Mutating a minibinder against a bacterial response regulator

The target is a two-component system response regulator from Planctomycetota.

Target sequence: MNSKKILIIDDEPDILWLTSLMLGKAGYEILTADSGRDVFEIIQNQKPDLLLIDLILPVIYGNWLCKQIKSSEEFKHIPIILFTAYHDIMTAEKAKSLGADGFITKPFEAKELIAKIDNILSESAAL

Starting binder sequence: PTIRDLLKEFYEALKQAKTVEELKEARRRFVRKVKENGFELNEGEKENAIFLYDFFVSRVRELQQ

Predicted complex (target, then binder):
Amino acid sequence: MNSKKILIIDDEPDILWLTSLMLGKAGYEILTADSGRDVFEIIQNQKPDLLLIDLILPVIYGNWLCKQIKSSEEFKHIPIILFTAYHDIMTAEKAKSLGADGFITKPFEAKELIAKIDNILSESAAL
Amino acid sequence: PTIRDLLKEFYEALKQAKTVEELKEARRRFVRKVKENGFELNEGEKENAIFLYDFFVSRVRELQQ
């Protein structure tokens, strides 16, 4: 009955809006943040089922944020997908070393994003 | 303007763009105008916006070849 909650963290307002639109149409409940500053408070209060984190954020880089979340006993169970610029293979390797559960290059088609999220949430539910 | 006008403007801008930056500007302008006008999209309008977003992606990939 309850839809899964996805927190999208990206500082581009149009990306937040468009990604929310496509994921909402896919049946997900969407939370947004335009920086990493309040992310732990949002996670604590809203309890998202998956995090979608842009690697380039103001103030706090997304790779650092991913590492902090995965180091937390309370939050490390939440799957994280990292966004990265197209063709950034070294960032993908670094993202995996930070414990990220998935990786998507920008730009991404709506169906590519939805499929990645579906697969990761399906794997998490099996555990 | 109507949401139909904005969708048409977005499509035409995506067709005419010659650089990735022009494509991104078209995307930003569309979303900004939707928000500025306070439009609430119905399901069909949402589908059109998502289709145009995917067209944006295809144009970026085309220009990067």

All structures and binding effects here are model predictions, and experiments might show something different.

The first variant is V31L+K46M. In the starting binder, V31 on helix 2 sits against target D14, W17 and L18, while K46 on helix 3 touches target L21. The variant ranks far worse, with no reliable binding pose. Leucine may crowd the valine's site, but the two mutations cannot be judged separately. The starting design remains the incumbent.

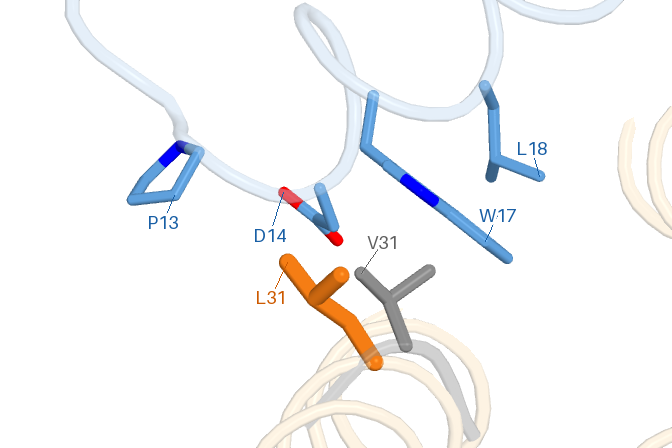
V31L near target P13, D14, W17 and L18, with the old side chain gray, the new one orange and target residues blue. Only one of the repeated predictions is pictured each time, with dashes for its possible hydrogen bonds; the description keeps to bonds found in a majority of the models.

R28L replaces a helix 2 arginine that forms a salt bridge with target E12. The result is a poorer predicted binder. Leucine rests against target D14 instead, probably a poor exchange because it offers these acidic residues no complementary charge.

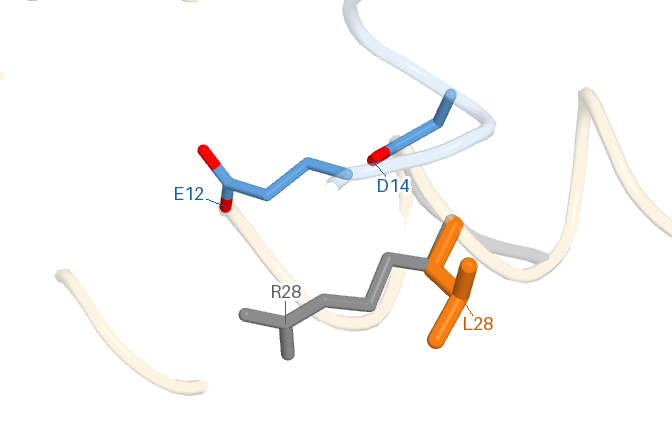
R28L beside target E12 and D14.

V57D changes a helix 3 valine nestled against target P107, F108 and E109. It is predicted to impair binding severely, and no dependable complex emerges. A carboxylate is likely costly beside nonpolar rings, and may also repel target E109.

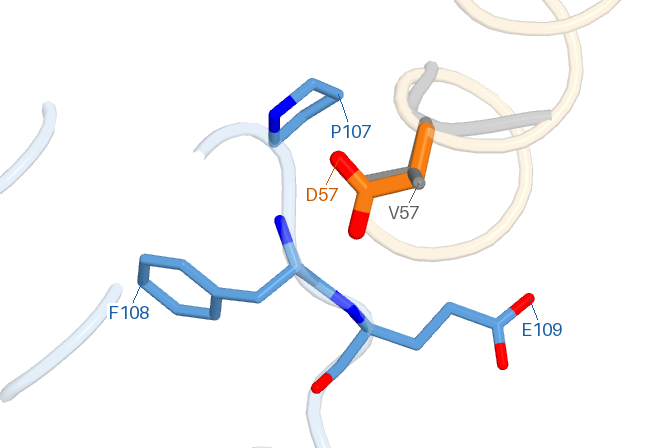
V57D superimposed on the incumbent's pose, with target P107, F108 and E109.

D54F+V57I alters that same valine along with binder D54, which hydrogen-bonds to the backbone of target A110. This variant ranks far worse and cannot be placed with confidence. Phenylalanine cannot make that hydrogen bond and both replacements add bulk, so either could be responsible.

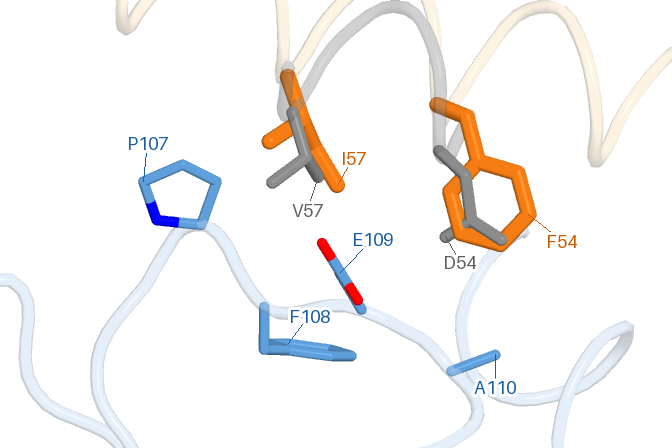
D54F+V57I beside target P107, F108, E109 and A110.

K46R+Y53K changes the lysine touching target L21 and a helix 3 tyrosine that contacts target L18, M22 and F108 and hydrogen-bonds to the F108 backbone. It is a much poorer predicted binder, with an uncertain pose. Placing a charge among hydrophobic residues at position 53 is a plausible cause, though K46R may contribute.

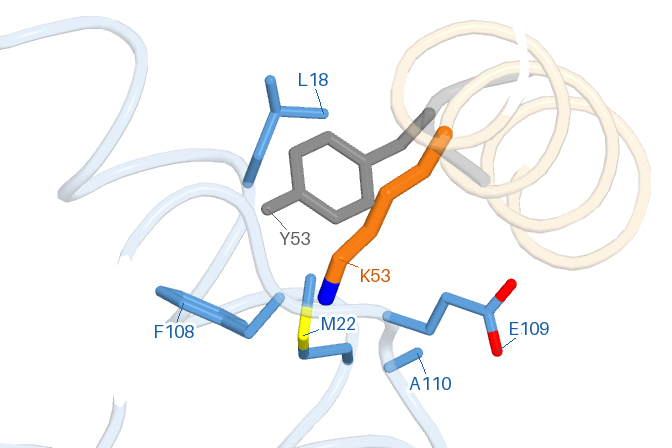
Y53K overlaid on the incumbent's pose, near target L18, M22, F108, E109 and A110.

K46Y puts an aromatic ring in place of the lysine next to target L21. It ranks worse. The tyrosine reaches target L21, M22 and K25, but binder Y53 loses its packing against target F108. A wider contact at one site may come at the expense of the fit at another.

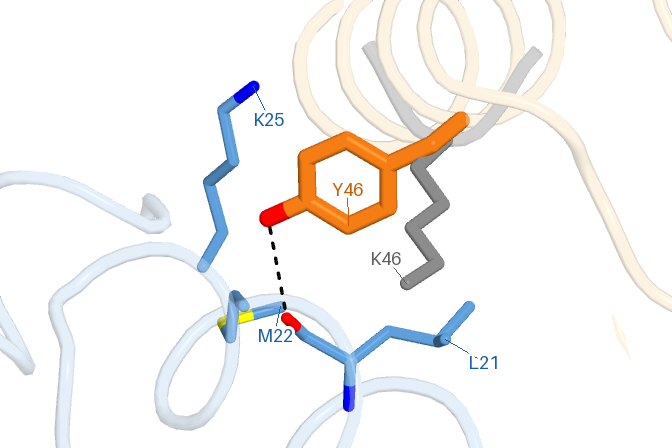
K46Y with target L21, M22 and K25.

V31I adds one carbon to the valine lying against target D14, W17 and L18. Binding is predicted to be greatly impaired, and the model finds no convincing pose. Since this mutation stands alone, it suggests that the site has little spare room, which would also fit the earlier variant containing V31L.

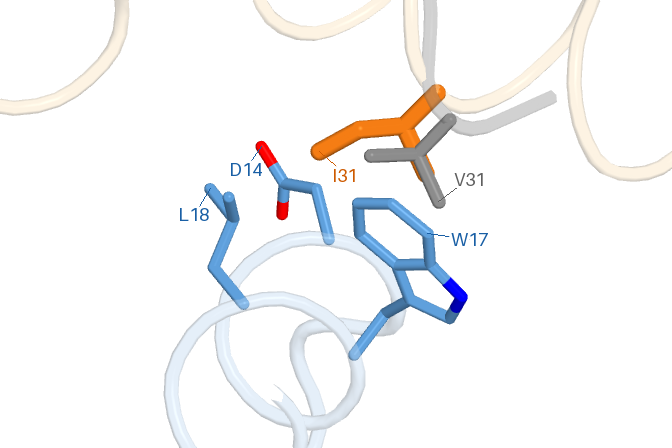
V31I among target D14, W17 and L18.

R28M+I50V replaces the arginine paired with target E12 and shortens a helix 3 isoleucine that lies against target L21, M22 and K25. The pair ranks far worse, leaving the binder's position unresolved. Loss of charge and loss of hydrophobic packing are both possible explanations.

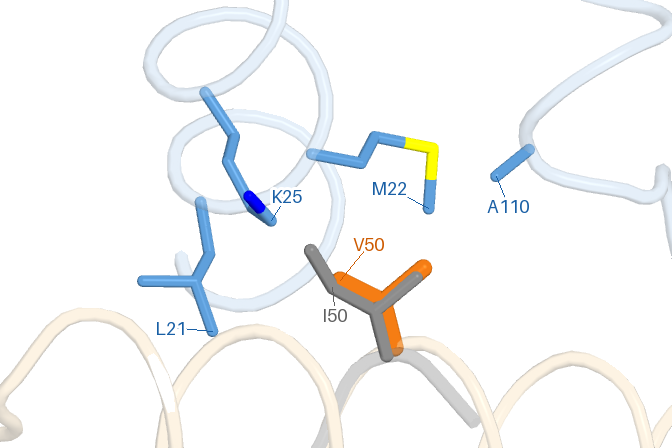
I50V near target L21, M22, K25 and A110.

F30Y adds a hydroxyl to a helix 2 phenylalanine that only grazes target W17. This gives a poorer predicted binder. The tyrosine now makes fuller contact with that tryptophan, so the contacts do not explain the decline.

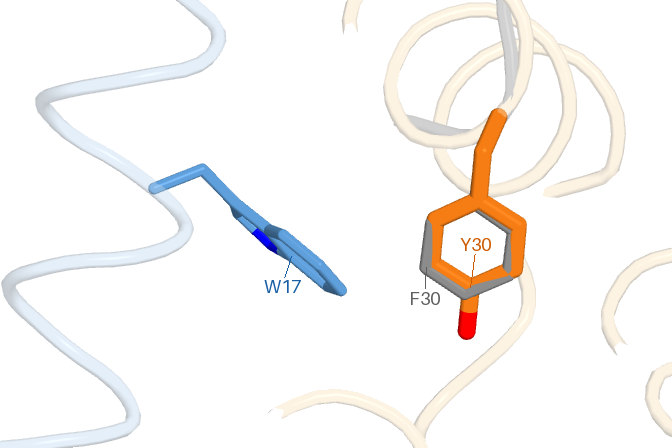
F30Y next to target W17.

R28P+E43L changes the salt-bridge partner of target E12 and a helix 3 glutamate just within reach of target K25. It ranks far worse, without a trustworthy pose. Proline lacks the backbone NH that a helix needs and may distort helix 2, while both mutations remove charges that complement the target.

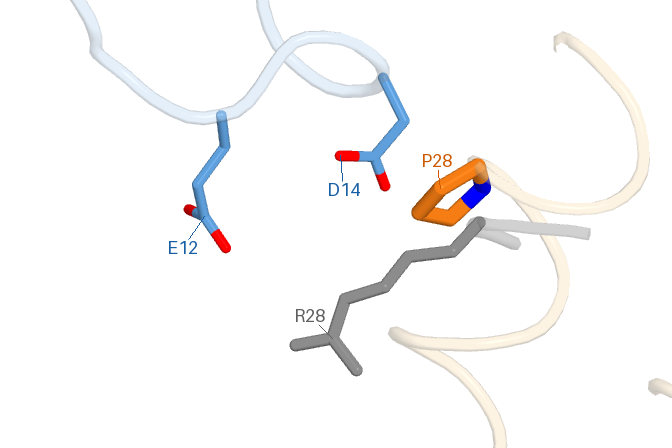
R28P placed on the incumbent's pose, beside target E12 and D14.

Y53S removes the ring that contacts target L18, M22 and F108, along with its hydrogen bond to the F108 backbone. It is predicted to improve binding and becomes the incumbent. Serine touches only target L18, and binder F56 now meets target P107. Binder R27 and R28 both lose their salt bridges to target E12, and R27 also leaves target I15. Perhaps the smaller side chain lets the helices settle differently, though the contacts alone do not account for the gain.

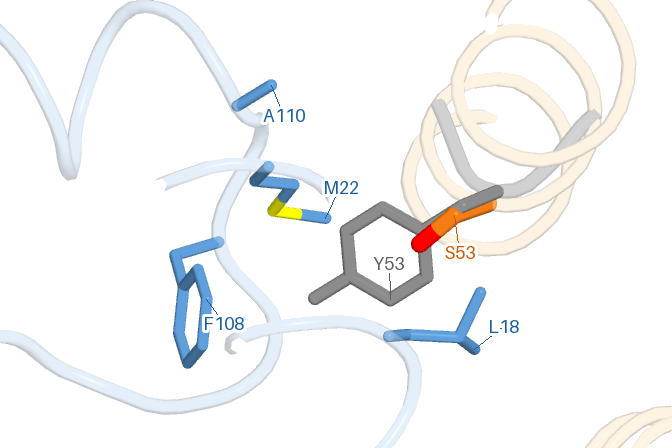
Y53S with target L18, M22, F108 and A110.

S53T adds a methyl group to the new serine, which touches target L18. Against the Y53S incumbent, it ranks far worse. Threonine contacts target M22 instead, and binder R28 comes against target D14. Size alone is an unlikely explanation, since tyrosine was accommodated here; branching close to the helix backbone may be the difficulty.

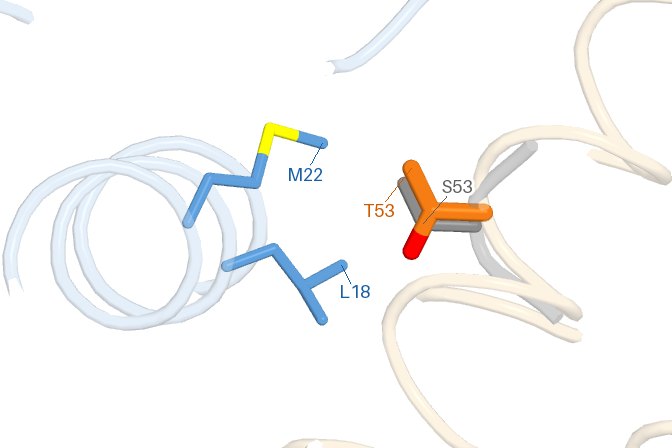
S53T near target L18 and M22.

R27I replaces a helix 2 arginine that lies along target D14 and L18 and forms a salt bridge with D14. The variant is a far poorer predicted binder. Isoleucine still touches both residues but cannot pair with the aspartate, suggesting that nonpolar contact is not enough here.

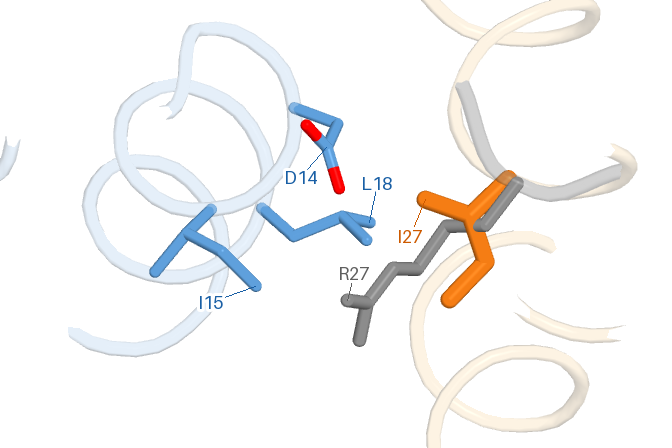
R27I beside target D14, I15 and L18.

K35L+E47D changes a helix 2 lysine resting on target W17 and a helix 3 glutamate that packs against target K25 and forms a salt bridge with it. This variant ranks better, and both mutations join Y53S in the incumbent. Leucine keeps the W17 contact, aspartate keeps the salt bridge without the packing, and binder A49 now reaches W17 too. Leucine may suit the indole ring better than lysine does, but the gain cannot be assigned to either mutation alone.

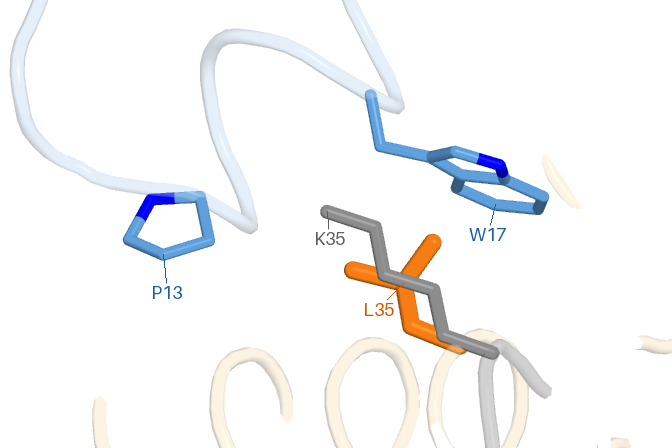
K35L near target P13 and W17.

R27K+V57I makes conservative changes to the arginine at target D14 and L18 and the valine at target P107, F108 and E109. It is predicted to impair binding greatly. Both new residues keep their partners, including the D14 salt bridge, and binder R61 gains a salt bridge with target E109. These contacts leave the outcome unexplained, although finer differences in shape may matter.

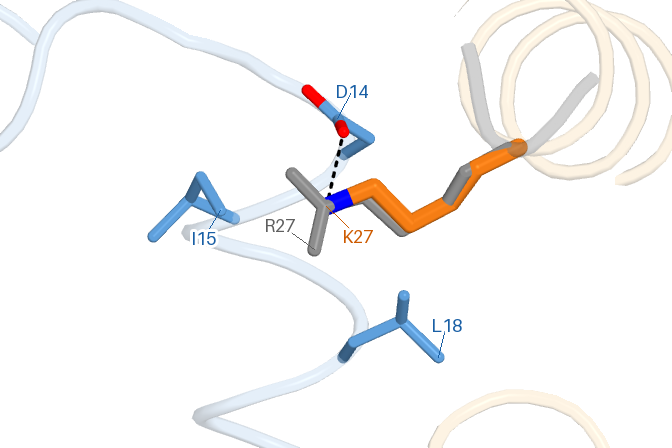
R27K with target D14, I15 and L18.

V31P+A49E alters the valine against target D14, W17 and L18 and the helix 3 alanine against W17. It ranks far worse, and no credible pose is found. Proline could disrupt helix 2, and glutamate brings bulk and charge to a close contact with the tryptophan; either might suffice.

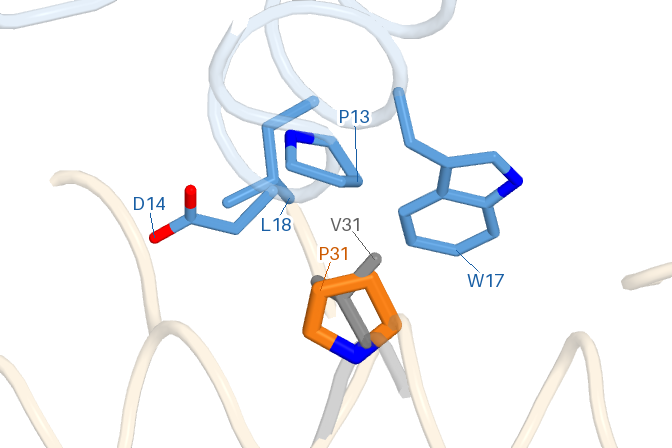
V31P superimposed on the incumbent's pose, with target P13, D14, W17 and L18.

V34P+I50V changes a helix 2 valine touching target W17 and the isoleucine on target L21, M22 and K25. The outcome is a much poorer predicted binder. Both positions retain their partners, but binder A49 loses contact with W17. A proline-distorted helix or looser packing by the smaller valine could be responsible.

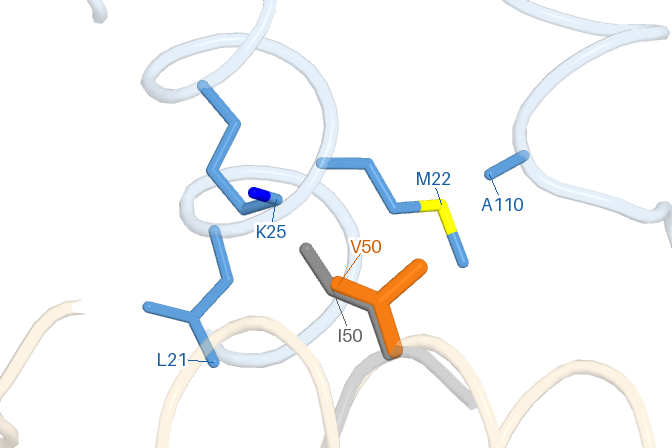
I50V alongside target L21, M22, K25 and A110.

F30V shrinks the phenylalanine, which in the current incumbent sits against target W17. It ranks far worse and yields no reliable complex. The ring may both cover the tryptophan and support the binder's own fold, roles that valine would be too small to fill.

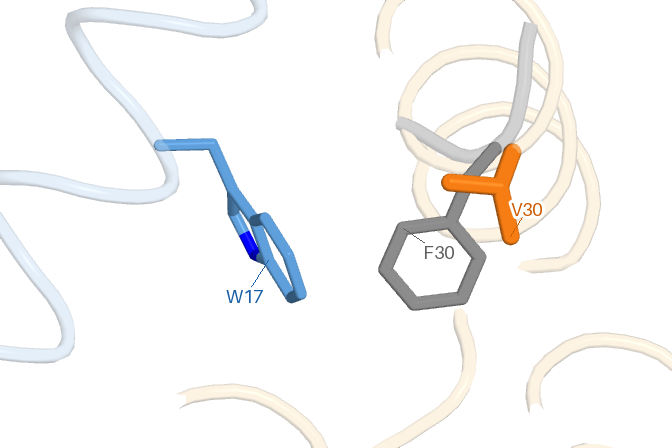
F30V beside target W17.

F30Y+D54G changes that phenylalanine at target W17 and the aspartate that touches target E109 and hydrogen-bonds to the A110 backbone. Binding is predicted to be severely impaired, with the pose left uncertain. F30Y alone was unfavorable in the starting design, and glycine may add to this by removing the hydrogen bond and loosening helix 3.

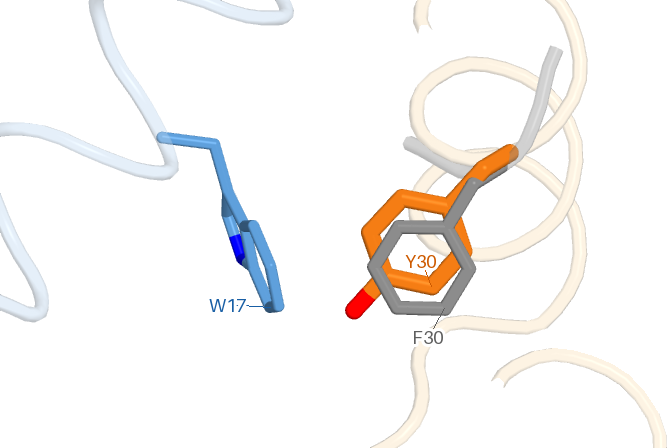
F30Y overlaid on the incumbent's pose, next to target W17.

The best design overall is therefore K35L+E47D+Y53S. It ranks far better than the starting design, and its interface is predicted with confidence.

Final binder sequence: PTIRDLLKEFYEALKQAKTVEELKEARRRFVRKVLENGFELNEGEKDNAIFLSDFFVSRVRELQQ

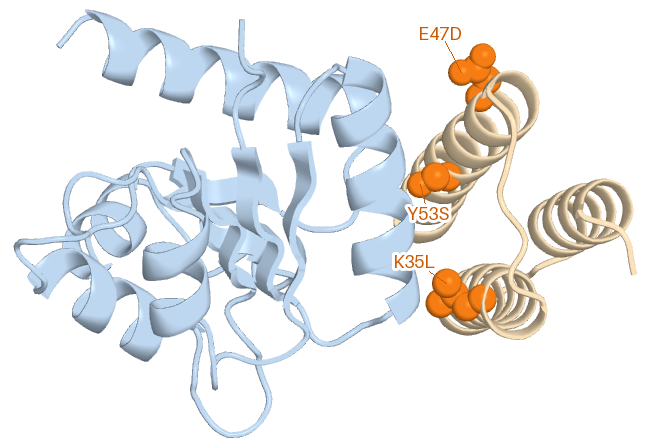
The final complex, with the target pale blue, the binder pale orange and side chains that differ from the start shown as orange spheres.

The predictions favor a closely fitted nonpolar surface around target W17, supplied by binder F30, V31, V34, L35, L41 and A49. Phenylalanine is preferred at 30 over tyrosine or valine, and valine at 31 over isoleucine. Binder I50 covers target L21 and M22, with K46 alongside L21. Near target L18, serine at binder position 53 does better than tyrosine or threonine. Binder F56, V57 and V60 meet target P107, and an acidic residue at 57 is strongly disfavored.

Around these patches, the predictions favor complementary polar groups: binder R27 for target D14, E43 and D47 for target K25, R61 for target E112 and the P107 backbone, and D54 for the A110 backbone. The case for keeping I50 and D54 rests on paired mutations, while E43 was changed only in a pair and R61 not at all. The changes to avoid, on these predictions, are hydrophobic replacements for binder R27 or R28, extra bulk at 31 or 46, and probably prolines within helix 2.